Researcher: The site on bacterial large ribosomal subunit protein bL21 mixes greasy side chains with polar and charged groups, mostly on strands. How does a helical minibinder cover the first kind while leaving the second with partners?

The target is: MFAIVEIAGLQYKVEQDQKLFVNRLSGEAGDKISFDKVLLTVNGTTTVGAPAVSGVSVQAEILDHLKADKVIVFKKKRRKGYKVKNGHRQSLTQIKITGFSGL

The starting binder is: QSPLRRIMFRLTNIIIQILQKIIRINIKILNILKQMNKKETSKKRKKARKRLMKKLQKIIEIQLDTRKGLMNILRALQ

The predicted pose of the binder on its target:
């Protein structure tokens, strides 16, 4: 069983208990979130949305926000005065699929 | 750091962007086919369209799996 959901403008195939990287989401690690833009589900049979499957949502938990690499290189520049909000410039968020509602 | 690594990162990202557009289009086509089958009165055409929808669903699944693999490669190149 899986669903295709739209998260932050992109489509993802998701399954129960799956961990995946998505485009950056608001929130902090441990936050519980849900996604309503379920485009199709496959649970024995295929249900295709028009454009979304009504009454279905995907539950997830934010695990972490990835920093876009090269942090070590910036720290080697020897300037503590360079306050760059690297957490806000992370391109990806890791989430865990905790459940499906309405199936 | 490596010039080759930077090139591979950029190319992989471009491929991902193109694949994302194709996936979005194919999902839209799947929605259209579903709506056409709701209105379809011919059993022959309805059945043929359902077969096409199933093939398109399999293609979308493959494309999403491919993008997942490309995203993993992109992360490794950072």
């Amino acid at each position: 069983m899986f669903a295709i959901v739209e998260i932050a403008g992109l489509q993802y195939k998701v399954e129960q208990d799956q961990k995946l990287f998505v485009n950056r989401l608001s929130g902090e690690a441990g936050d519980k979130i849900s996604f309503d833009k379920v485009l199709l589900t496959v649970n024995g049979t295929t249900t295709v949305g028009a454009p979304a499957v009504s009454g279905v949502s995907v539950q997830a938990e934010i695990l972490d926000h990835l920093k876009a690499d090269k942090v070590i290189v910036f720290k080697k520049k020897r300037r503590k005065g360079y306050k760059v909000k690297n957490g806000h410039r992370q391109s990806l968020t890791q989430i865990k699929i905790t459940g499906f509602s309405g199936l | 750091q490596s010039p080759l690594r930077r090139i591979m990162f950029r190319l992989t990202n471009i491929i991902i962007q193109i694949l994302q557009k194709i996936i979005r289009i194919n999902i839209k086509i799947l929605n259209i086919l579903k709506q056409m089958n709701k209105k379809e009165t011919s059993k022959k055409r309805k059945k043929a369209r359902k077969r096409l929808m199933k093939k398109l669903q399999k293609i979308i699944e493959i494309q999403l799996d491919t993008r997942k693999g490309l995203m993993n490669i992109l992360r490794a190149l950072q």

Modeller: All the structures and binding effects here come from computation rather than measurement. Each mutant alters the binder and is compared with the working design, the best so far.

Researcher: Does glutamate 61 to phenylalanine help, hurt or make no difference?

Modeller: It is predicted to hurt greatly. Glu61, on the binder's second helix, rests against target Phe2. A second ring might seem a natural partner, but the mutant has no reliable bound structure.

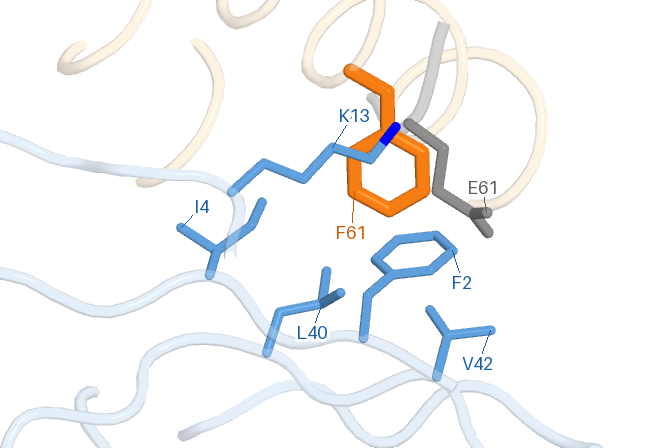
Glutamate 61 (old side chain, gray) to phenylalanine (new, orange), with target Phe2, Ile4, Lys13, Leu40 and Val42 in blue. In every panel, a dashed line is a polar contact in that particular model; the discussion ignores those that don't recur across predictions.

Researcher: Summarise the consequence of lysine 34 to threonine.

Modeller: Enhanced predicted binding, so it is carried forward. On the first helix, Lys34 only grazes target Val48, whereas Thr34 nestles against it. A compact, uncharged side chain probably suits that nonpolar neighbour.

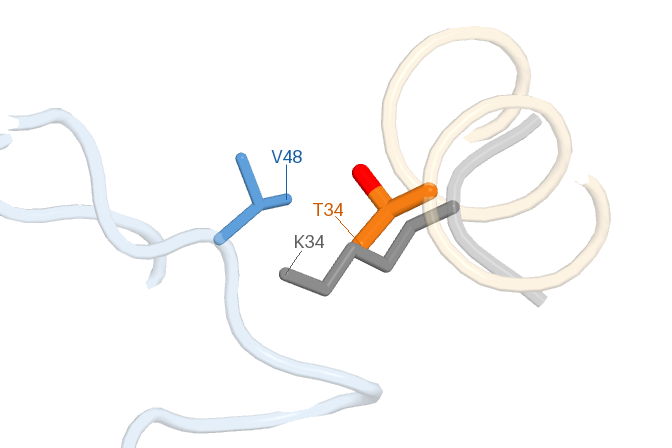
Lysine 34 to threonine, with target Val48.

Researcher: Would dropping threonine 34 to valine mean missing a better binder?

Modeller: No, predicted binding is about the same, so Thr34 stays. Valine keeps target Val48 and adds Ala50, while binder Asn31 meets target Pro51. Threonine's hydroxyl appears dispensable.

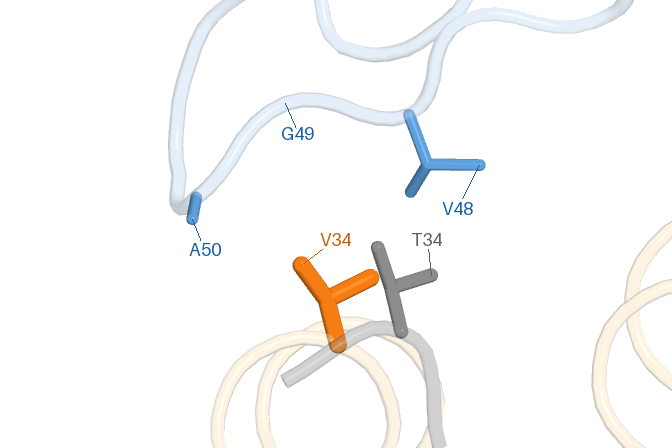
Threonine 34 to valine, with target Val48, Gly49 and Ala50.

Researcher: Do isoleucine 23 to tyrosine, threonine 34 to valine and glutamate 61 to methionine together make a stronger partner?

Modeller: No, a far weaker one is predicted, with no dependable placement. Beforehand, Ile23 brushes target Gln11, Thr34 meets target Val48 and Glu61 meets target Phe2. Valine alone is neutral, so suspicion falls on the other changes.

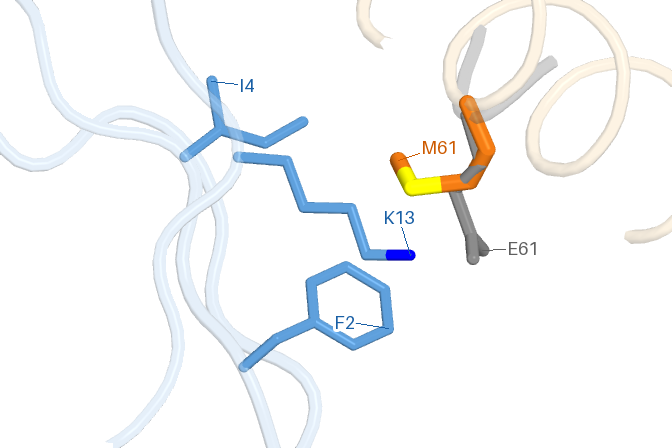
Glutamate 61 to methionine, with target Phe2, Ile4 and Lys13.

Researcher: Classify arginine 67 to tyrosine: enhancing, neutral or detrimental?

Modeller: Strongly detrimental in the prediction, leaving the bound arrangement uncertain. Arg67, on the second helix, hydrogen-bonds to the backbone of target Gln11. A stiff ring probably cannot position a donor as flexible arginine does.

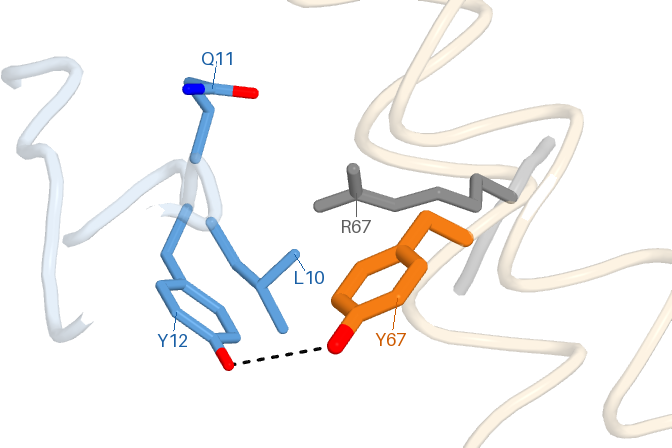
Arginine 67 to tyrosine, with target Leu10, Gln11 and Tyr12.

Researcher: Is binding diminished with threonine 34 to phenylalanine, leucine 64 to aspartate and arginine 67 to phenylalanine?

Modeller: Yes, predicted binding falls sharply, without a credible complex. The changes put bulk beside target Val48, add charge where Leu64 covers target Ile4, Gln11 and Lys13, and remove Arg67's hydrogen-bonding group. Any could be responsible.

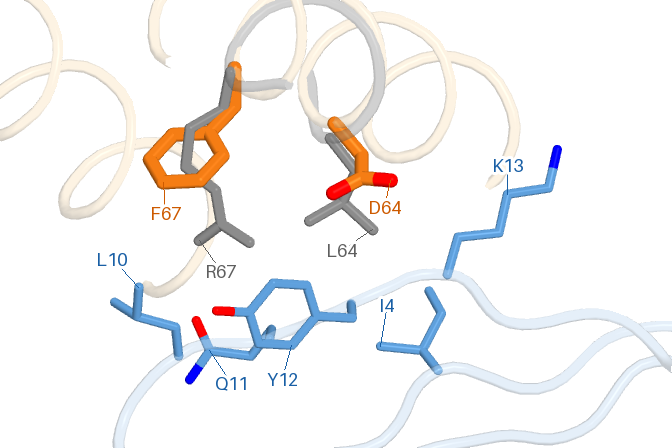
Leucine 64 to aspartate and arginine 67 to phenylalanine, overlaid on the earlier pose, with target Ile4, Gln11 and Lys13.

Researcher: How do you rate leucine 30 to valine?

Modeller: It hurts predicted binding badly, and no clear pose emerges. Leu30 reaches from the first helix to target Val48. Valine may fall short, and it also favors helices less.

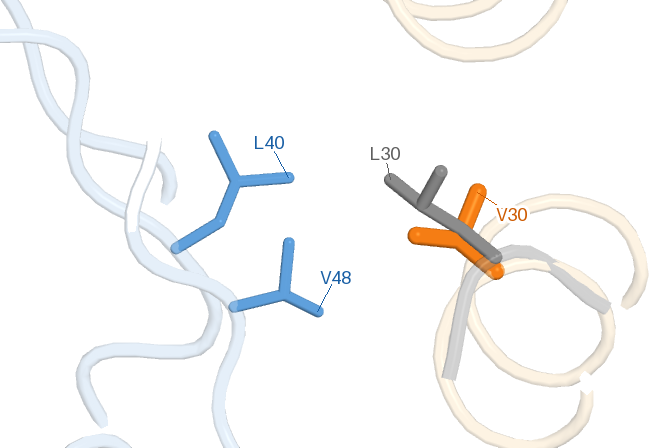
Leucine 30 to valine, with target Leu40 and Val48.

Researcher: What is the consequence of glutamine 57 to glutamate?

Modeller: Reduced predicted binding. Both second-helix side chains hydrogen-bond to target Thr46. Glutamate adds packing there, as does binder Glu61 against target Lys13, so the contacts don't explain the decline. Partly burying a charge may be costly.

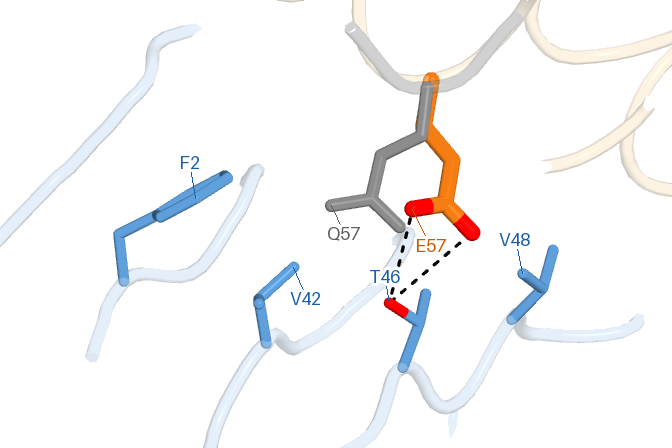
Glutamine 57 to glutamate, with target Phe2, Val42, Thr46 and Val48.

Researcher: I'm tempted to drop arginine 75 to alanine. Would I miss a better binder?

Modeller: Yes, it is predicted to bind better and joins the working design. Late in the second helix, Arg75 skims target Phe21 and Leu92, whereas Ala75 sits against Phe21. Binder Met71 gains target Phe21 and Val22, and binder Lys68 gains target Gln18, suggesting a closer approach.

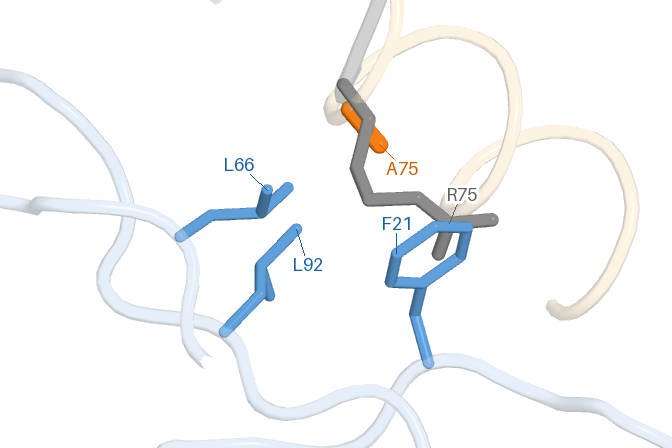
Arginine 75 to alanine, the old binder overlaid on the new pose, with target Phe21, Leu66 and Leu92.

Researcher: Could you check whether arginine 10 to leucine, glutamine 20 to leucine and glutamate 61 to alanine give a stronger partner?

Modeller: A much weaker one is expected, with no trustworthy pose. Arg10 has no steady partner, while Gln20 contacts target Leu10 and Glu61 target Phe2. The effects cannot be separated.

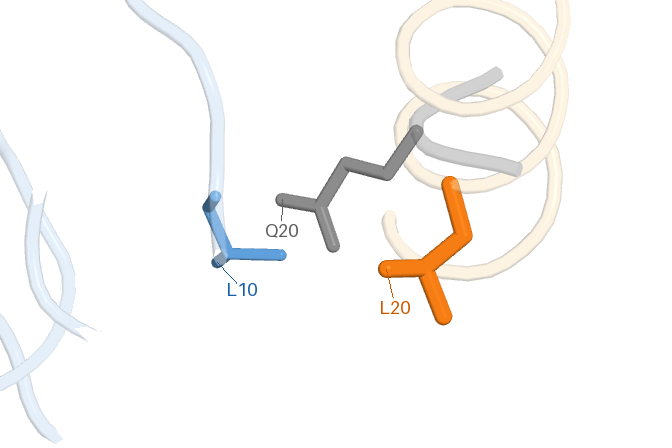
Glutamine 20 to leucine, overlaid on the earlier pose, with target Leu10.

Researcher: Classify arginine 10 to lysine, glutamate 61 to serine and alanine 75 to glycine together.

Modeller: Very detrimental to modelled binding, with the placement unresolved. Shrinking binder residues 61 and 75 may uncover target Phe2 and Phe21, and glycine can loosen helices, but neither cause is isolated.

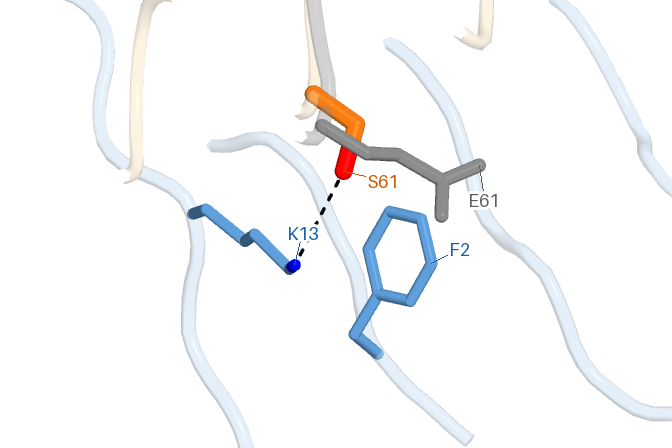
Glutamate 61 to serine, with target Phe2 and Lys13.

Researcher: Does aspartate 65 to leucine diminish binding?

Modeller: No, predicted binding improves, so Leu65 is kept. Asp65's salt bridge to target Lys13 disappears, and leucine finds no lasting partner. Binder Gln20 gains hydrogen bonds to target Gln11 and the Gly9 backbone, and binder Ile23 meets Gln11, while Gln57 and Lys68 release target Thr46 and Gln18. The benefit may be indirect.

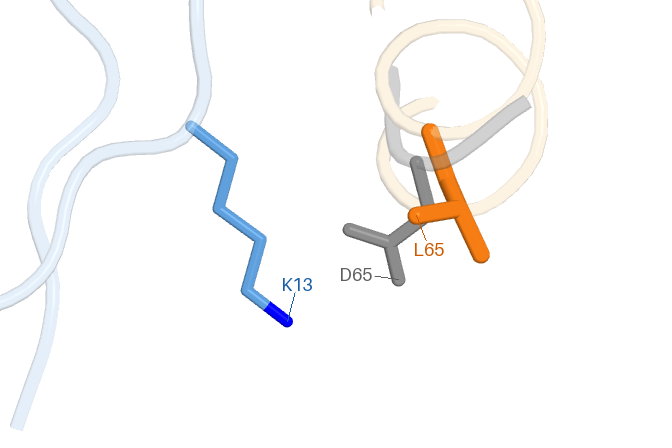
Aspartate 65 to leucine, with target Lys13.

Researcher: Does asparagine 31 to tyrosine help or hurt?

Modeller: It is predicted to hurt severely. Asn31 hydrogen-bonds to the backbone of target loop residue Gly49; tyrosine instead lies across Val48, Gly49 and Ala50. Binder Gln57 regains target Thr46, but Gln20 and Ile27 lose contacts with target Gln11. The added packing apparently cannot repay these losses.

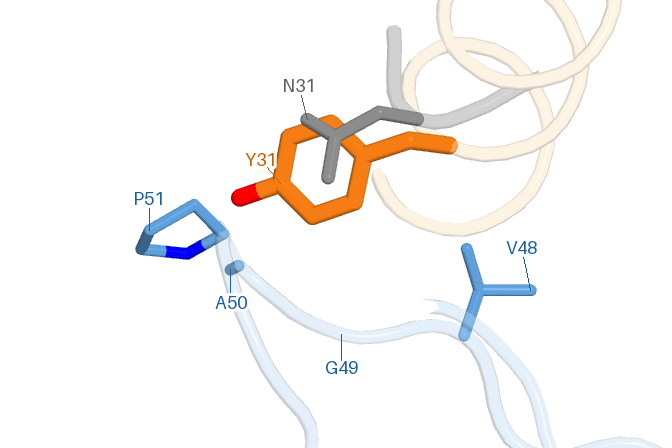
Asparagine 31 to tyrosine, with target Val48, Gly49, Ala50 and Pro51.

Researcher: Summarise phenylalanine 9 to lysine.

Modeller: Greatly reduced predicted binding, with no convincing complex. Phe9, early in the first helix, has no consistent target contact, so the contacts offer no explanation.

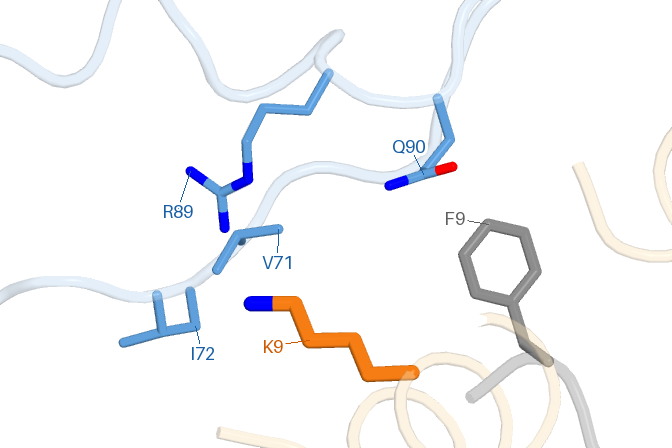
Phenylalanine 9 to lysine, overlaid on the earlier pose, with target Val71, Ile72, Arg89 and Gln90.

Researcher: Would I miss anything by dropping the mutant with glutamine 20 to serine, leucine 65 to aspartate and lysine 68 to glutamine?

Modeller: Yes, it is predicted to bind better, and all three carry forward. Ser20 gives up glutamine's hydrogen bonds, while Asp65 takes over the salt bridge to target Lys13 from binder Glu61. Where Lys68 makes only glancing contact, Gln68 presses on target Leu20 and hydrogen-bonds to the Phe21 backbone. Binder Met71 also gains target Tyr12. No single change can claim the credit.

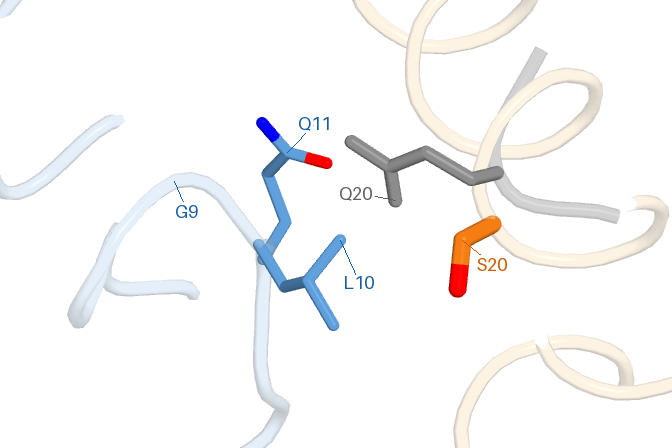
Glutamine 20 to serine, with target Gly9, Leu10 and Gln11.

Researcher: Does glutamate 61 to aspartate give a stronger partner?

Modeller: No, a weaker one in the prediction. Asp61 forms a salt bridge with target Lys13 but leaves Phe2, and binder Leu64 loses target Gln11. The charge is unchanged, so reach probably matters.

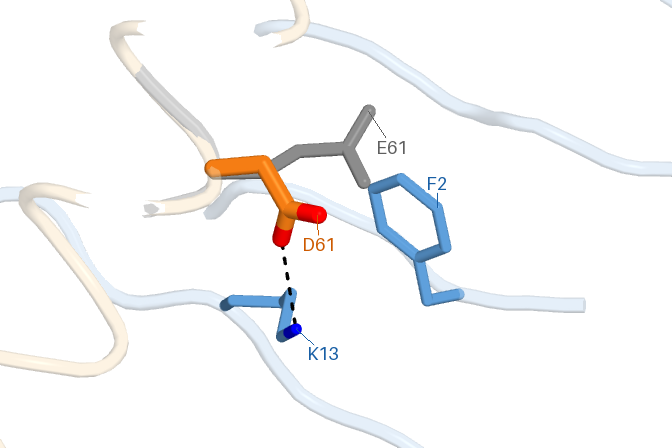
Glutamate 61 to aspartate, with target Phe2 and Lys13.

Researcher: Classify arginine 24 to histidine, glutamate 61 to isoleucine and alanine 75 to phenylalanine together.

Modeller: Detrimental to computed affinity. His24 turns a faint contact with target Gln11 into a hydrogen bond, Ile61 retains target Phe2, and Phe75 adds target Leu66. However, binder Gln57 loses its bond to target Thr46, and Arg67 leaves target Leu10. Which change is costly remains unclear.

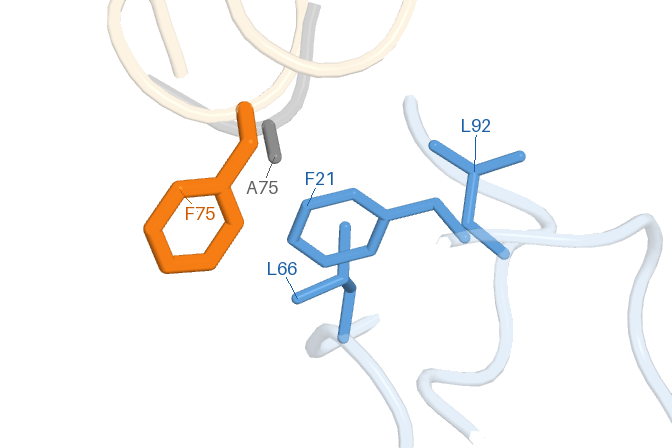
Alanine 75 to phenylalanine, with target Phe21, Leu66 and Leu92.

Researcher: Is binding diminished with glutamate 61 to leucine, leucine 64 to threonine and glutamine 68 to leucine?

Modeller: Yes, a large loss is predicted, with no settled pose. Threonine may cover less of target Ile4 and Tyr12, Leu68's side chain cannot hydrogen-bond to target Phe21, and the contact with target Phe2 may also suffer.

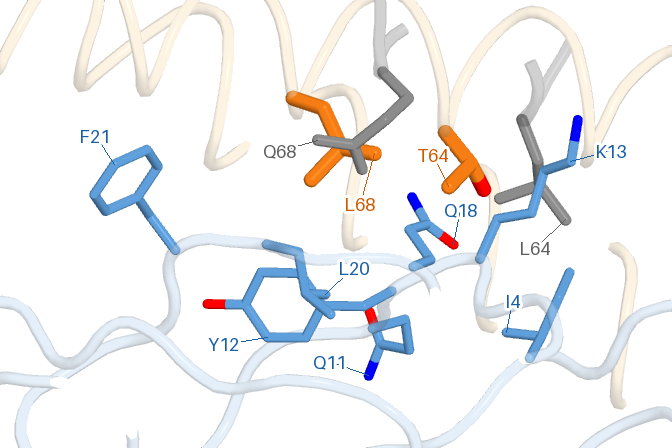
Leucine 64 to threonine and glutamine 68 to leucine, overlaid on the earlier pose, with target Ile4, Tyr12, Leu20 and Phe21.

Researcher: How do you rate isoleucine 29 to valine?

Modeller: Neutral in the prediction, so Ile29 stays. Neither first-helix side chain steadily touches the target. Binder Asn13 and Gln57 gain target Gln90 and Leu40, respectively, without evident benefit.

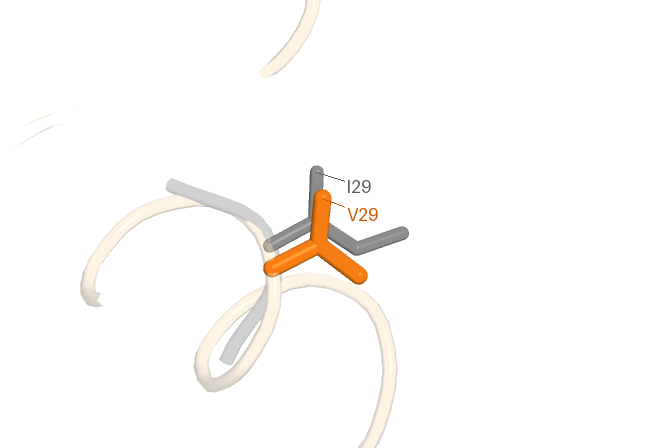
Isoleucine 29 to valine, with no target residue near enough to draw.

Researcher: Which design is best overall?

Modeller: The one carrying Ser20, Thr34, Gln68 and Ala75, with Asp65 restored. It is predicted to bind far better than the start, through a confidently modelled interface.

Its sequence is: QSPLRRIMFRLTNIIIQILSKIIRINIKILNILTQMNKKETSKKRKKARKRLMKKLQKIIEIQLDTRQGLMNILAALQ

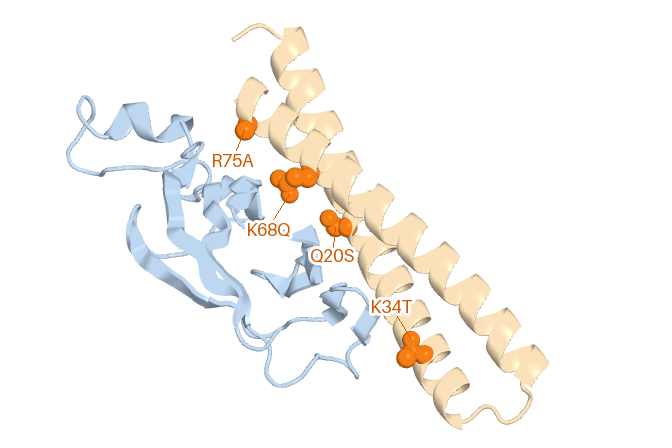
The final complex, with the target pale blue, the binder pale orange and side chains differing from the start as orange spheres.

Researcher: What does this target want from a binder?

Modeller: On the first helix, the predictions favor nonpolar Ile27 against target Gln11 and Leu39, and Leu30 with a compact threonine or valine at 34 against target Val48.

On the second, they favor Leu64 over target Ile4 and Tyr12, Met71 and a small Ala75 against target Phe21, and glutamate at 61 reaching target Phe2. Neutral Gln57 hydrogen-bonds to target Thr46, while Arg67 and Gln68 bond to the target backbone at Gln11 and Phe21. Asp65 pairs with target Lys13, though that bridge appears negotiable.

They disfavor aromatic rings at binder positions 31, 61 and 67, shorter side chains at 30 and 61, glutamate at 57 and lysine at 9.